# An antibody Fv against LYR motif-containing protein 2

The starting design is an antibody Fv that lies across a mostly helical face of LYR motif-containing protein 2 from Mycena. Nothing here comes from an experiment: both the structures and the effects on binding are computed.

Target: MVLTLRHFILKQQVFNLYRYAIRNTRAIHDPLTRKETIMWIRAEFERNRHLTDLALIEDKLKMGRRELKQVLPTASSSSHSH

Starting design: VH: EVQLQESGPSLVKPSQTLSLTCSVTGDPITYLERSWIRKFPGNKLEYMGYILLRNYKYYHPSLKSRISITRDTSKNQHYLQLSSVTTEDTATYYCANRYGEYWGEGTLVTVSA VL: DIVLTQSPATLSVTPGDSVSLSCRASQSVSKYLHWYQQKSHESPRLLIKYASILESGIPSRFSGSGSGTDFTLSINSVETEDFGMYFCQQSLELPYTFGGGTKLEIK

Numbering runs sequentially along each chain and follows no antibody scheme. Binder residues carry the label VH or VL, and unlabelled residues belong to the target.

VH Leu32, VH Glu33 and VH Leu52 gather around the target's Trp40, while VH Leu53 and VH Tyr56 reach Val71. Salt bridges join VH Arg71 to Glu36, VH Arg98 to Glu67, and VH Glu101 to Arg47. The VL loops cover the stretch from Asp53 to Met63.

## The VH loops around Trp40 and Glu67

VH p.Ile29Leu with VH p.Leu53Asp leaves the predicted hold on the target far looser than that of the starting design. Originally VH Ile29 only grazes Ala43, while VH Leu53 rests against Glu36, Thr37 and Val71. The mutant cannot be placed reliably, so its contacts are unknown. An aspartate beside Glu36 plausibly trades nonpolar contact for repulsion, but the edits are not tested separately. The starting design remains the current lead.

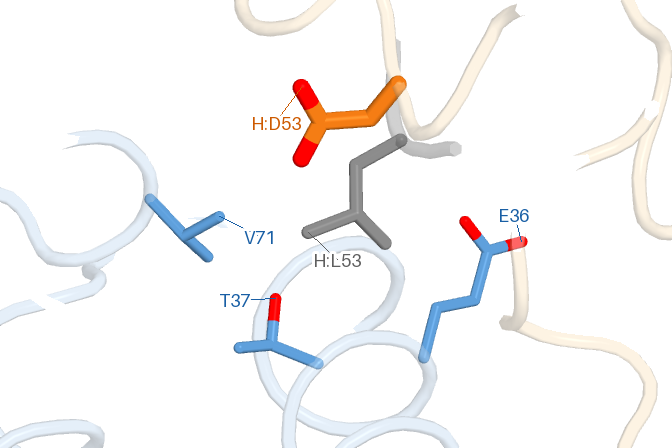
VH p.Leu53Asp is overlaid on the earlier pose near Glu36, Thr37 and Val71, with the old side chain gray, the new one orange and target residues blue. Here and below, any dashes link polar atoms that lie close in one sampled model; the discussion ignores those that don't recur across predictions.

Relative to the current lead, VH p.Tyr50Glu with VH p.Arg98Asp makes the Fv a poorer predicted binder. VH Tyr50 brushes Glu67 and VH Arg98 forms a salt bridge with it; neither replacement keeps a stable contact, and the pose shifts. Bringing carboxylates toward an acidic patch is the likely problem, and both edits are dropped.

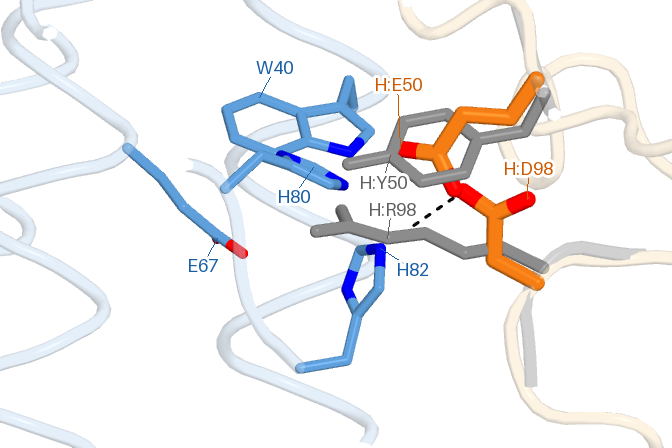
VH p.Arg98Asp and VH p.Tyr50Glu are shown with the target's Trp40, Glu67, His80 and His82.

With VH p.Tyr50Lys and VH p.Leu53Val, the mutant's computed affinity increases. VH Lys50 turns a glancing contact with Glu67 into a salt bridge, while VH Arg98 gives up its own bridge there. The shorter VH Val53 keeps the leucine's partners and adds Trp40. Nearby, VH Leu52 gains Val71 and VH Arg54 gains Ile28, though VH Tyr99 lets go of Glu44. Charge pairing and a snugger nonpolar fit may both contribute. This mutant becomes the current lead.

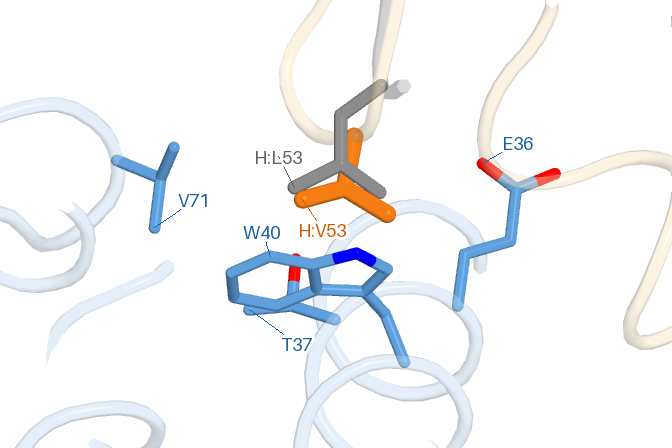
VH p.Leu53Val is shown with the target's Glu36, Thr37, Trp40 and Val71.

Should VH p.Glu33Trp be made, recognition of the target is predicted to deteriorate sharply. VH Glu33 hydrogen-bonds to Trp40, despite lying near the similarly charged Glu44 and Glu67. Tryptophan removes that repulsion but only skims Glu44, and the hydrogen bond disappears. The bridge from VH Lys50 to Glu67 also breaks, and VH Tyr56 leaves Val71, suggesting that the bulky ring disturbs its neighbours. The glutamate stays.

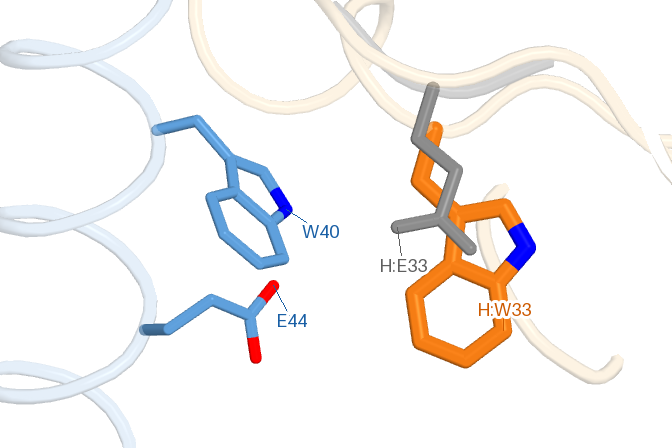
VH p.Glu33Trp is shown with the target's Trp40 and Glu44.

VH p.Arg98Leu leaves the modelled hold looser than that of the current lead. By this stage VH Arg98 pairs with Glu44 and lies against Arg47, despite their shared positive charge. Leucine holds neither. VH Tyr99 picks up both residues, but VH Leu32 loses Met39 and VH Glu33 loses its bond to Trp40. The salt bridge appears hard to replace, and the arginine is retained.

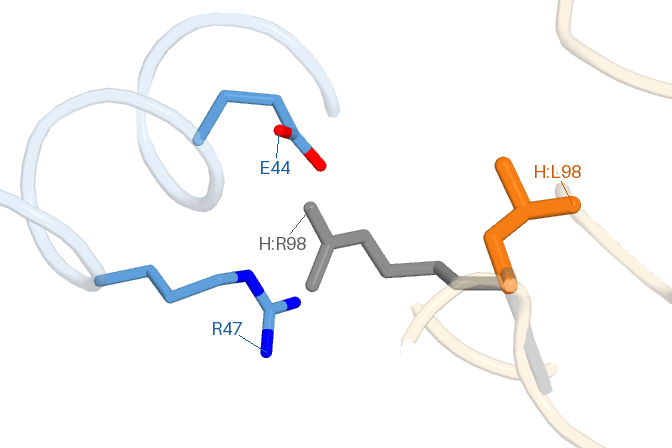
VH p.Arg98Leu is shown with the target's Glu44 and Arg47.

## The VL loops and neighbouring VH positions

Relative to the current lead, VL p.Ser30Glu makes the Fv a much poorer predicted binder. VL Ser30 hydrogen-bonds to Asp59, whereas glutamate presses a negative charge against it. A salt bridge to Lys62 forms, and VH Val53 loses Glu36. Repulsion from Asp59 probably outweighs the new pairing, and the edit is discarded.

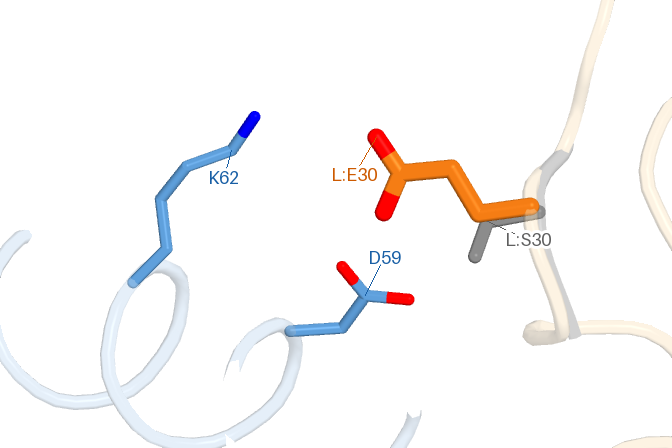
VL p.Ser30Glu is shown with the target's Asp59 and Lys62.

The VL p.Tyr32Ile mutant's predicted affinity increases. The tyrosine lies against Asp59 and Met63 and hydrogen-bonds to the backbone of Asp59 and Lys60; isoleucine keeps only Met63, a good nonpolar partner. Elsewhere, VH Arg98 regains its bridge to Glu67 and VH Tyr99 its bond to Glu44, although some VH contact with Trp40 and Glu36 is lost. The smaller side chain may let the whole Fv settle differently. This mutant is now the current lead.

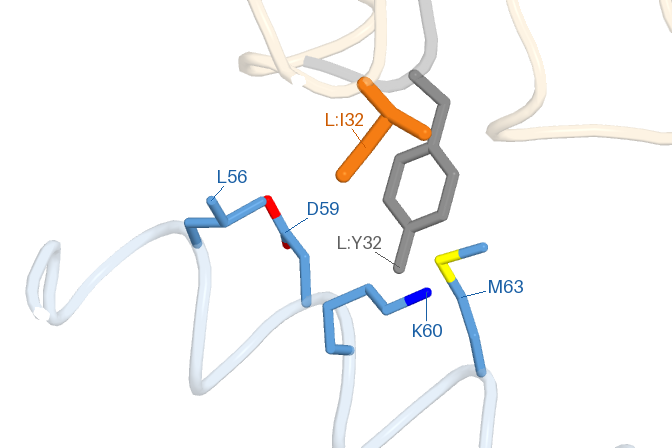
VL p.Tyr32Ile is shown with the target's Leu56, Asp59, Lys60 and Met63.

Should VH p.Pro28Leu and VL p.Ile32Val be made together, recognition is expected to deteriorate. VH Leu28 settles against Met39, which the proline hardly reaches. VL Val32 keeps Met63 and adds Asp59, and the backbone of VL Leu92 bonds to Arg66. These added contacts do not explain the decline, and neither edit is kept.

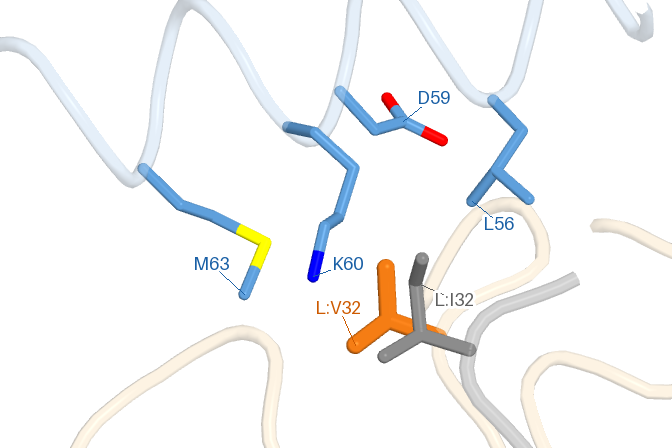
VL p.Ile32Val is shown with the target's Leu56, Asp59, Lys60 and Met63.

VH p.Tyr99Ala with VL p.Tyr50Asn leaves the predicted hold tighter than that of the current lead. VH Ala99 gives up the tyrosine's contacts with Glu44 and Arg47. VL Asn50 still touches Leu56 and hydrogen-bonds to Lys60, without laying a ring against the lysine. VH Leu52 recovers Trp40 and VH Val53 recovers Glu36, while VH Glu33 loses its bond to Trp40. Shedding bulk may ease the fit, though neither edit can be credited alone. Both pass into the current lead.

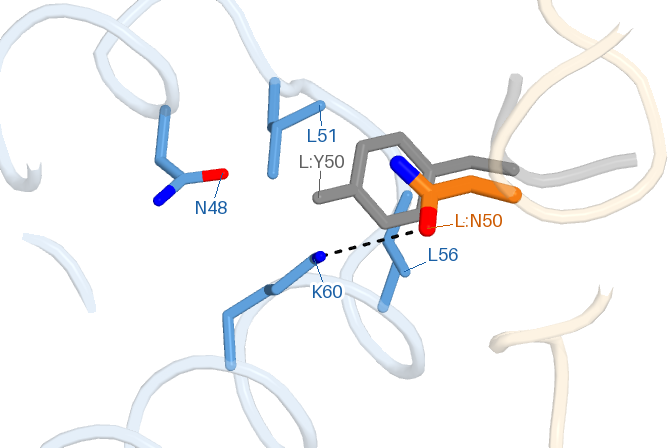
VL p.Tyr50Asn is shown with the target's Asn48, Leu51, Leu56 and Lys60.

Relative to the current lead, VH p.Ala99Trp yields a roughly equivalent predicted binder. Neither side chain engages the target consistently. Other contacts trade off: VH Glu33 regains its bond to Trp40, for instance, while VH Glu101 loses its bridge to Arg47. The position seems tolerant of size in this setting, and alanine stays.

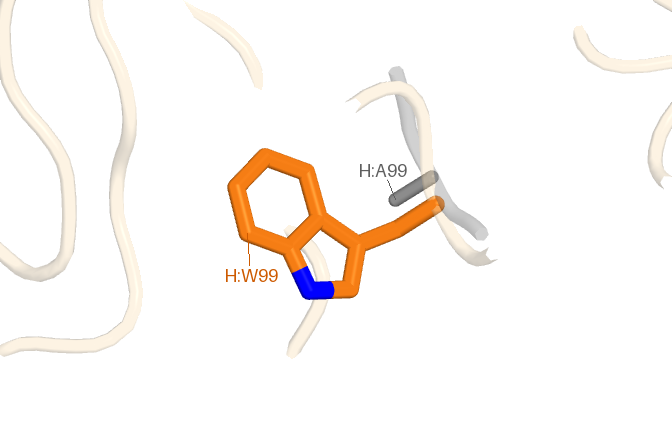
VH p.Ala99Trp is shown with no target residue near enough to draw.

## The charged surface shared by VH and VL

When VH p.Glu33Trp is made on the current lead, computed affinity decreases. Here VH Glu33 has no bond to Trp40 and merely sits near the like charge of Glu67. Tryptophan makes only fleeting contact with Glu44, Arg47 and Glu67. A lost hydrogen bond therefore cannot be the whole explanation at this position; the ring may simply gain too little contact for its bulk. The edit is set aside.

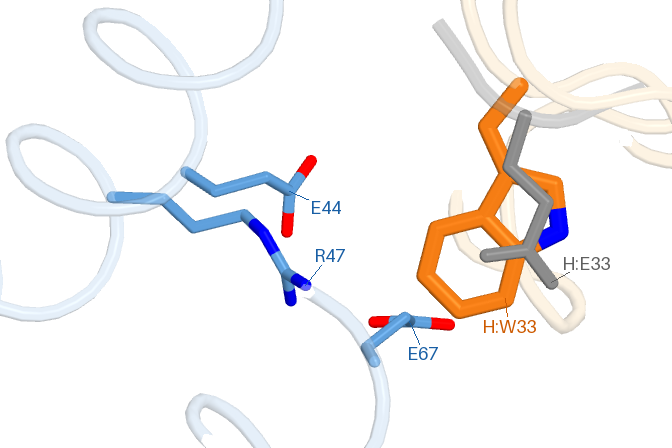
VH p.Glu33Trp is shown with the target's Glu44, Arg47 and Glu67.

Should VH p.Glu33Trp be combined with VL p.Ser30Lys, recognition is predicted to continue about unaltered. VH Trp33 only brushes Trp40, Glu44 and Arg47. VL Lys30 replaces the serine's hydrogen bond to Asp59 with a salt bridge, although Lys62 is close. Since the tryptophan alone is unfavorable in this same design, the lysine appears to offset its cost, consistent with the poor showing of VL Glu30. The lysine is not tested alone, and the current lead stands.

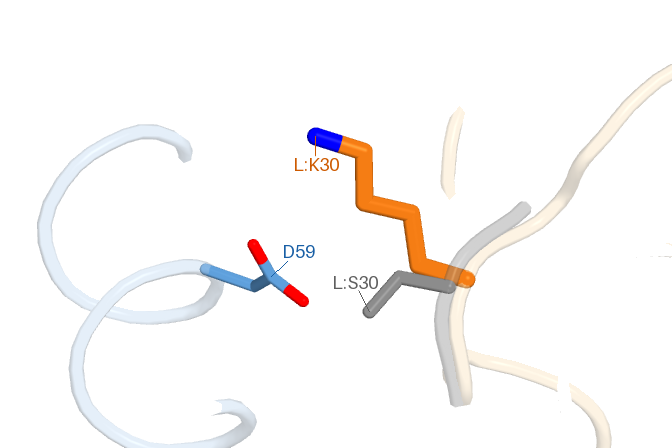
VL p.Ser30Lys is shown with the target's Asp59.

VH p.Tyr31Glu with VL p.Asn50Leu leaves the modelled hold looser than that of the current lead. VH Tyr31 lies against Met39 and Trp40, which glutamate abandons for a salt bridge with Arg47. VL Leu50 touches Leu56 and Lys60 but cannot make the asparagine's hydrogen bond. Losing either the aromatic contact or the polar bond could account for the result, and neither edit is carried forward.

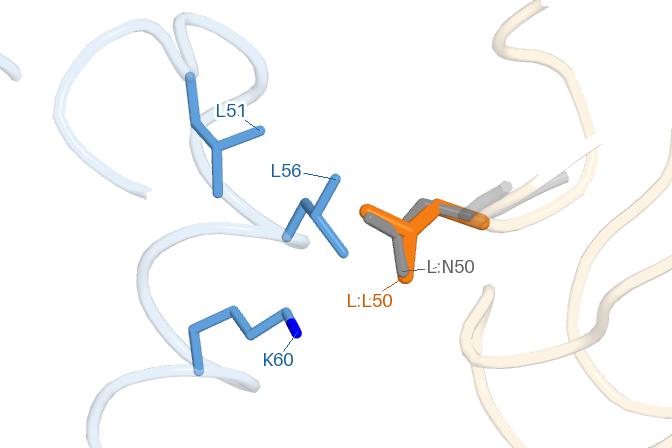
VL p.Asn50Leu is shown with the target's Leu51, Leu56 and Lys60.

Relative to the current lead, VH p.Arg98Ala with VL p.Ser91Tyr makes the Fv a poorer predicted binder. VL Ser91 scarcely reaches Met63, whereas tyrosine rests on it and bonds to Lys60. VH Ala98, however, loses the arginine's contacts with Glu44 and Arg47. The earlier VH Leu98 mutant points to this loss as the likely cost, leaving the tyrosine's own effect unresolved. Both edits are dropped.

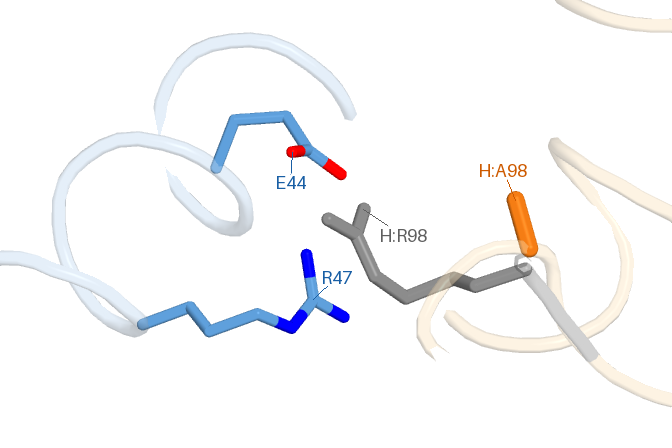
VH p.Arg98Ala is shown with the target's Glu44 and Arg47.

## The patches at Met39 and Met63

With VH p.Tyr31Leu and VL p.Ile32Leu, the mutant's predicted affinity decreases. VH Leu31 does not maintain the tyrosine's contacts with Met39 and Trp40, and VH Leu52 also leaves Trp40. VL Leu32 meets Met63 as isoleucine does. The missing ring is the more visible loss, but side-chain shape at VL position 32 may matter too. The current lead is unchanged.

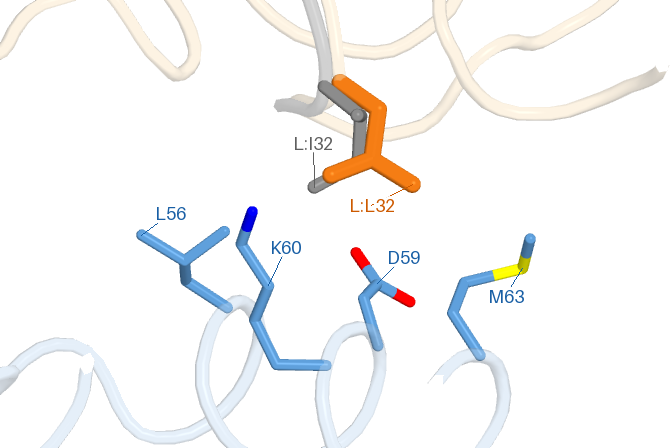
VL p.Ile32Leu is shown with the target's Leu56, Asp59, Lys60 and Met63.

## The interface as a whole

The best design overall carries VH p.Tyr50Lys, VH p.Leu53Val, VH p.Tyr99Ala, VL p.Tyr32Ile and VL p.Tyr50Asn. It is predicted to bind far better than the starting design, and its interface is modelled with confidence.

Final design: VH: EVQLQESGPSLVKPSQTLSLTCSVTGDPITYLERSWIRKFPGNKLEYMGKILVRNYKYYHPSLKSRISITRDTSKNQHYLQLSSVTTEDTATYYCANRAGEYWGEGTLVTVSA VL: DIVLTQSPATLSVTPGDSVSLSCRASQSVSKILHWYQQKSHESPRLLIKNASILESGIPSRFSGSGSGTDFTLSINSVETEDFGMYFCQQSLELPYTFGGGTKLEIK

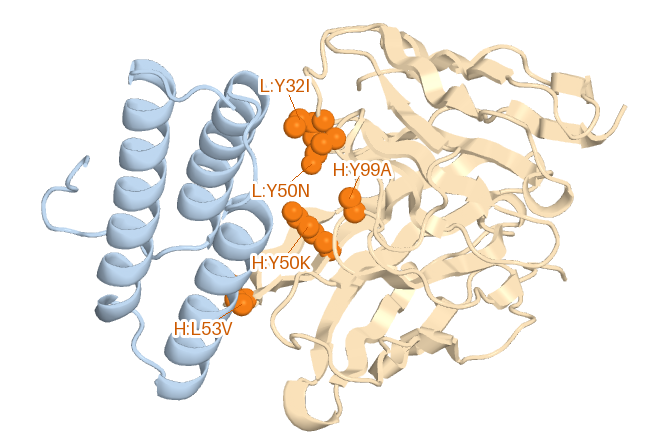
The final complex shows the target in pale blue and the binder in pale orange, with side chains that differ from the start as orange spheres.

The predictions favor nonpolar cover over Met39, Trp40 and Val71, supplied by the ring of VH Tyr31 and the aliphatic VH Leu52 and VH Val53, with VH Arg54 and VH Tyr56 alongside. Around this they favor complementary charges: VH Lys50 for Glu67 and VH Arg98 for Glu44, supported by the unedited bridges from VH Arg71 to Glu36, VH Glu101 to Arg47 and VL Lys31 to Asp53.

On the VL side, they favor isoleucine at position 32 against Met63, a compact hydrogen-bonding residue at position 50 for Lys60, and serine or possibly lysine at position 30 facing Asp59. VH position 99 needs no large side chain. They argue against placing new acidic residues beside Glu36, Asp59 or Glu67, putting tryptophan at VH position 33, and giving up VH Arg98 or the ring of VH Tyr31, even when the exchange adds contacts elsewhere.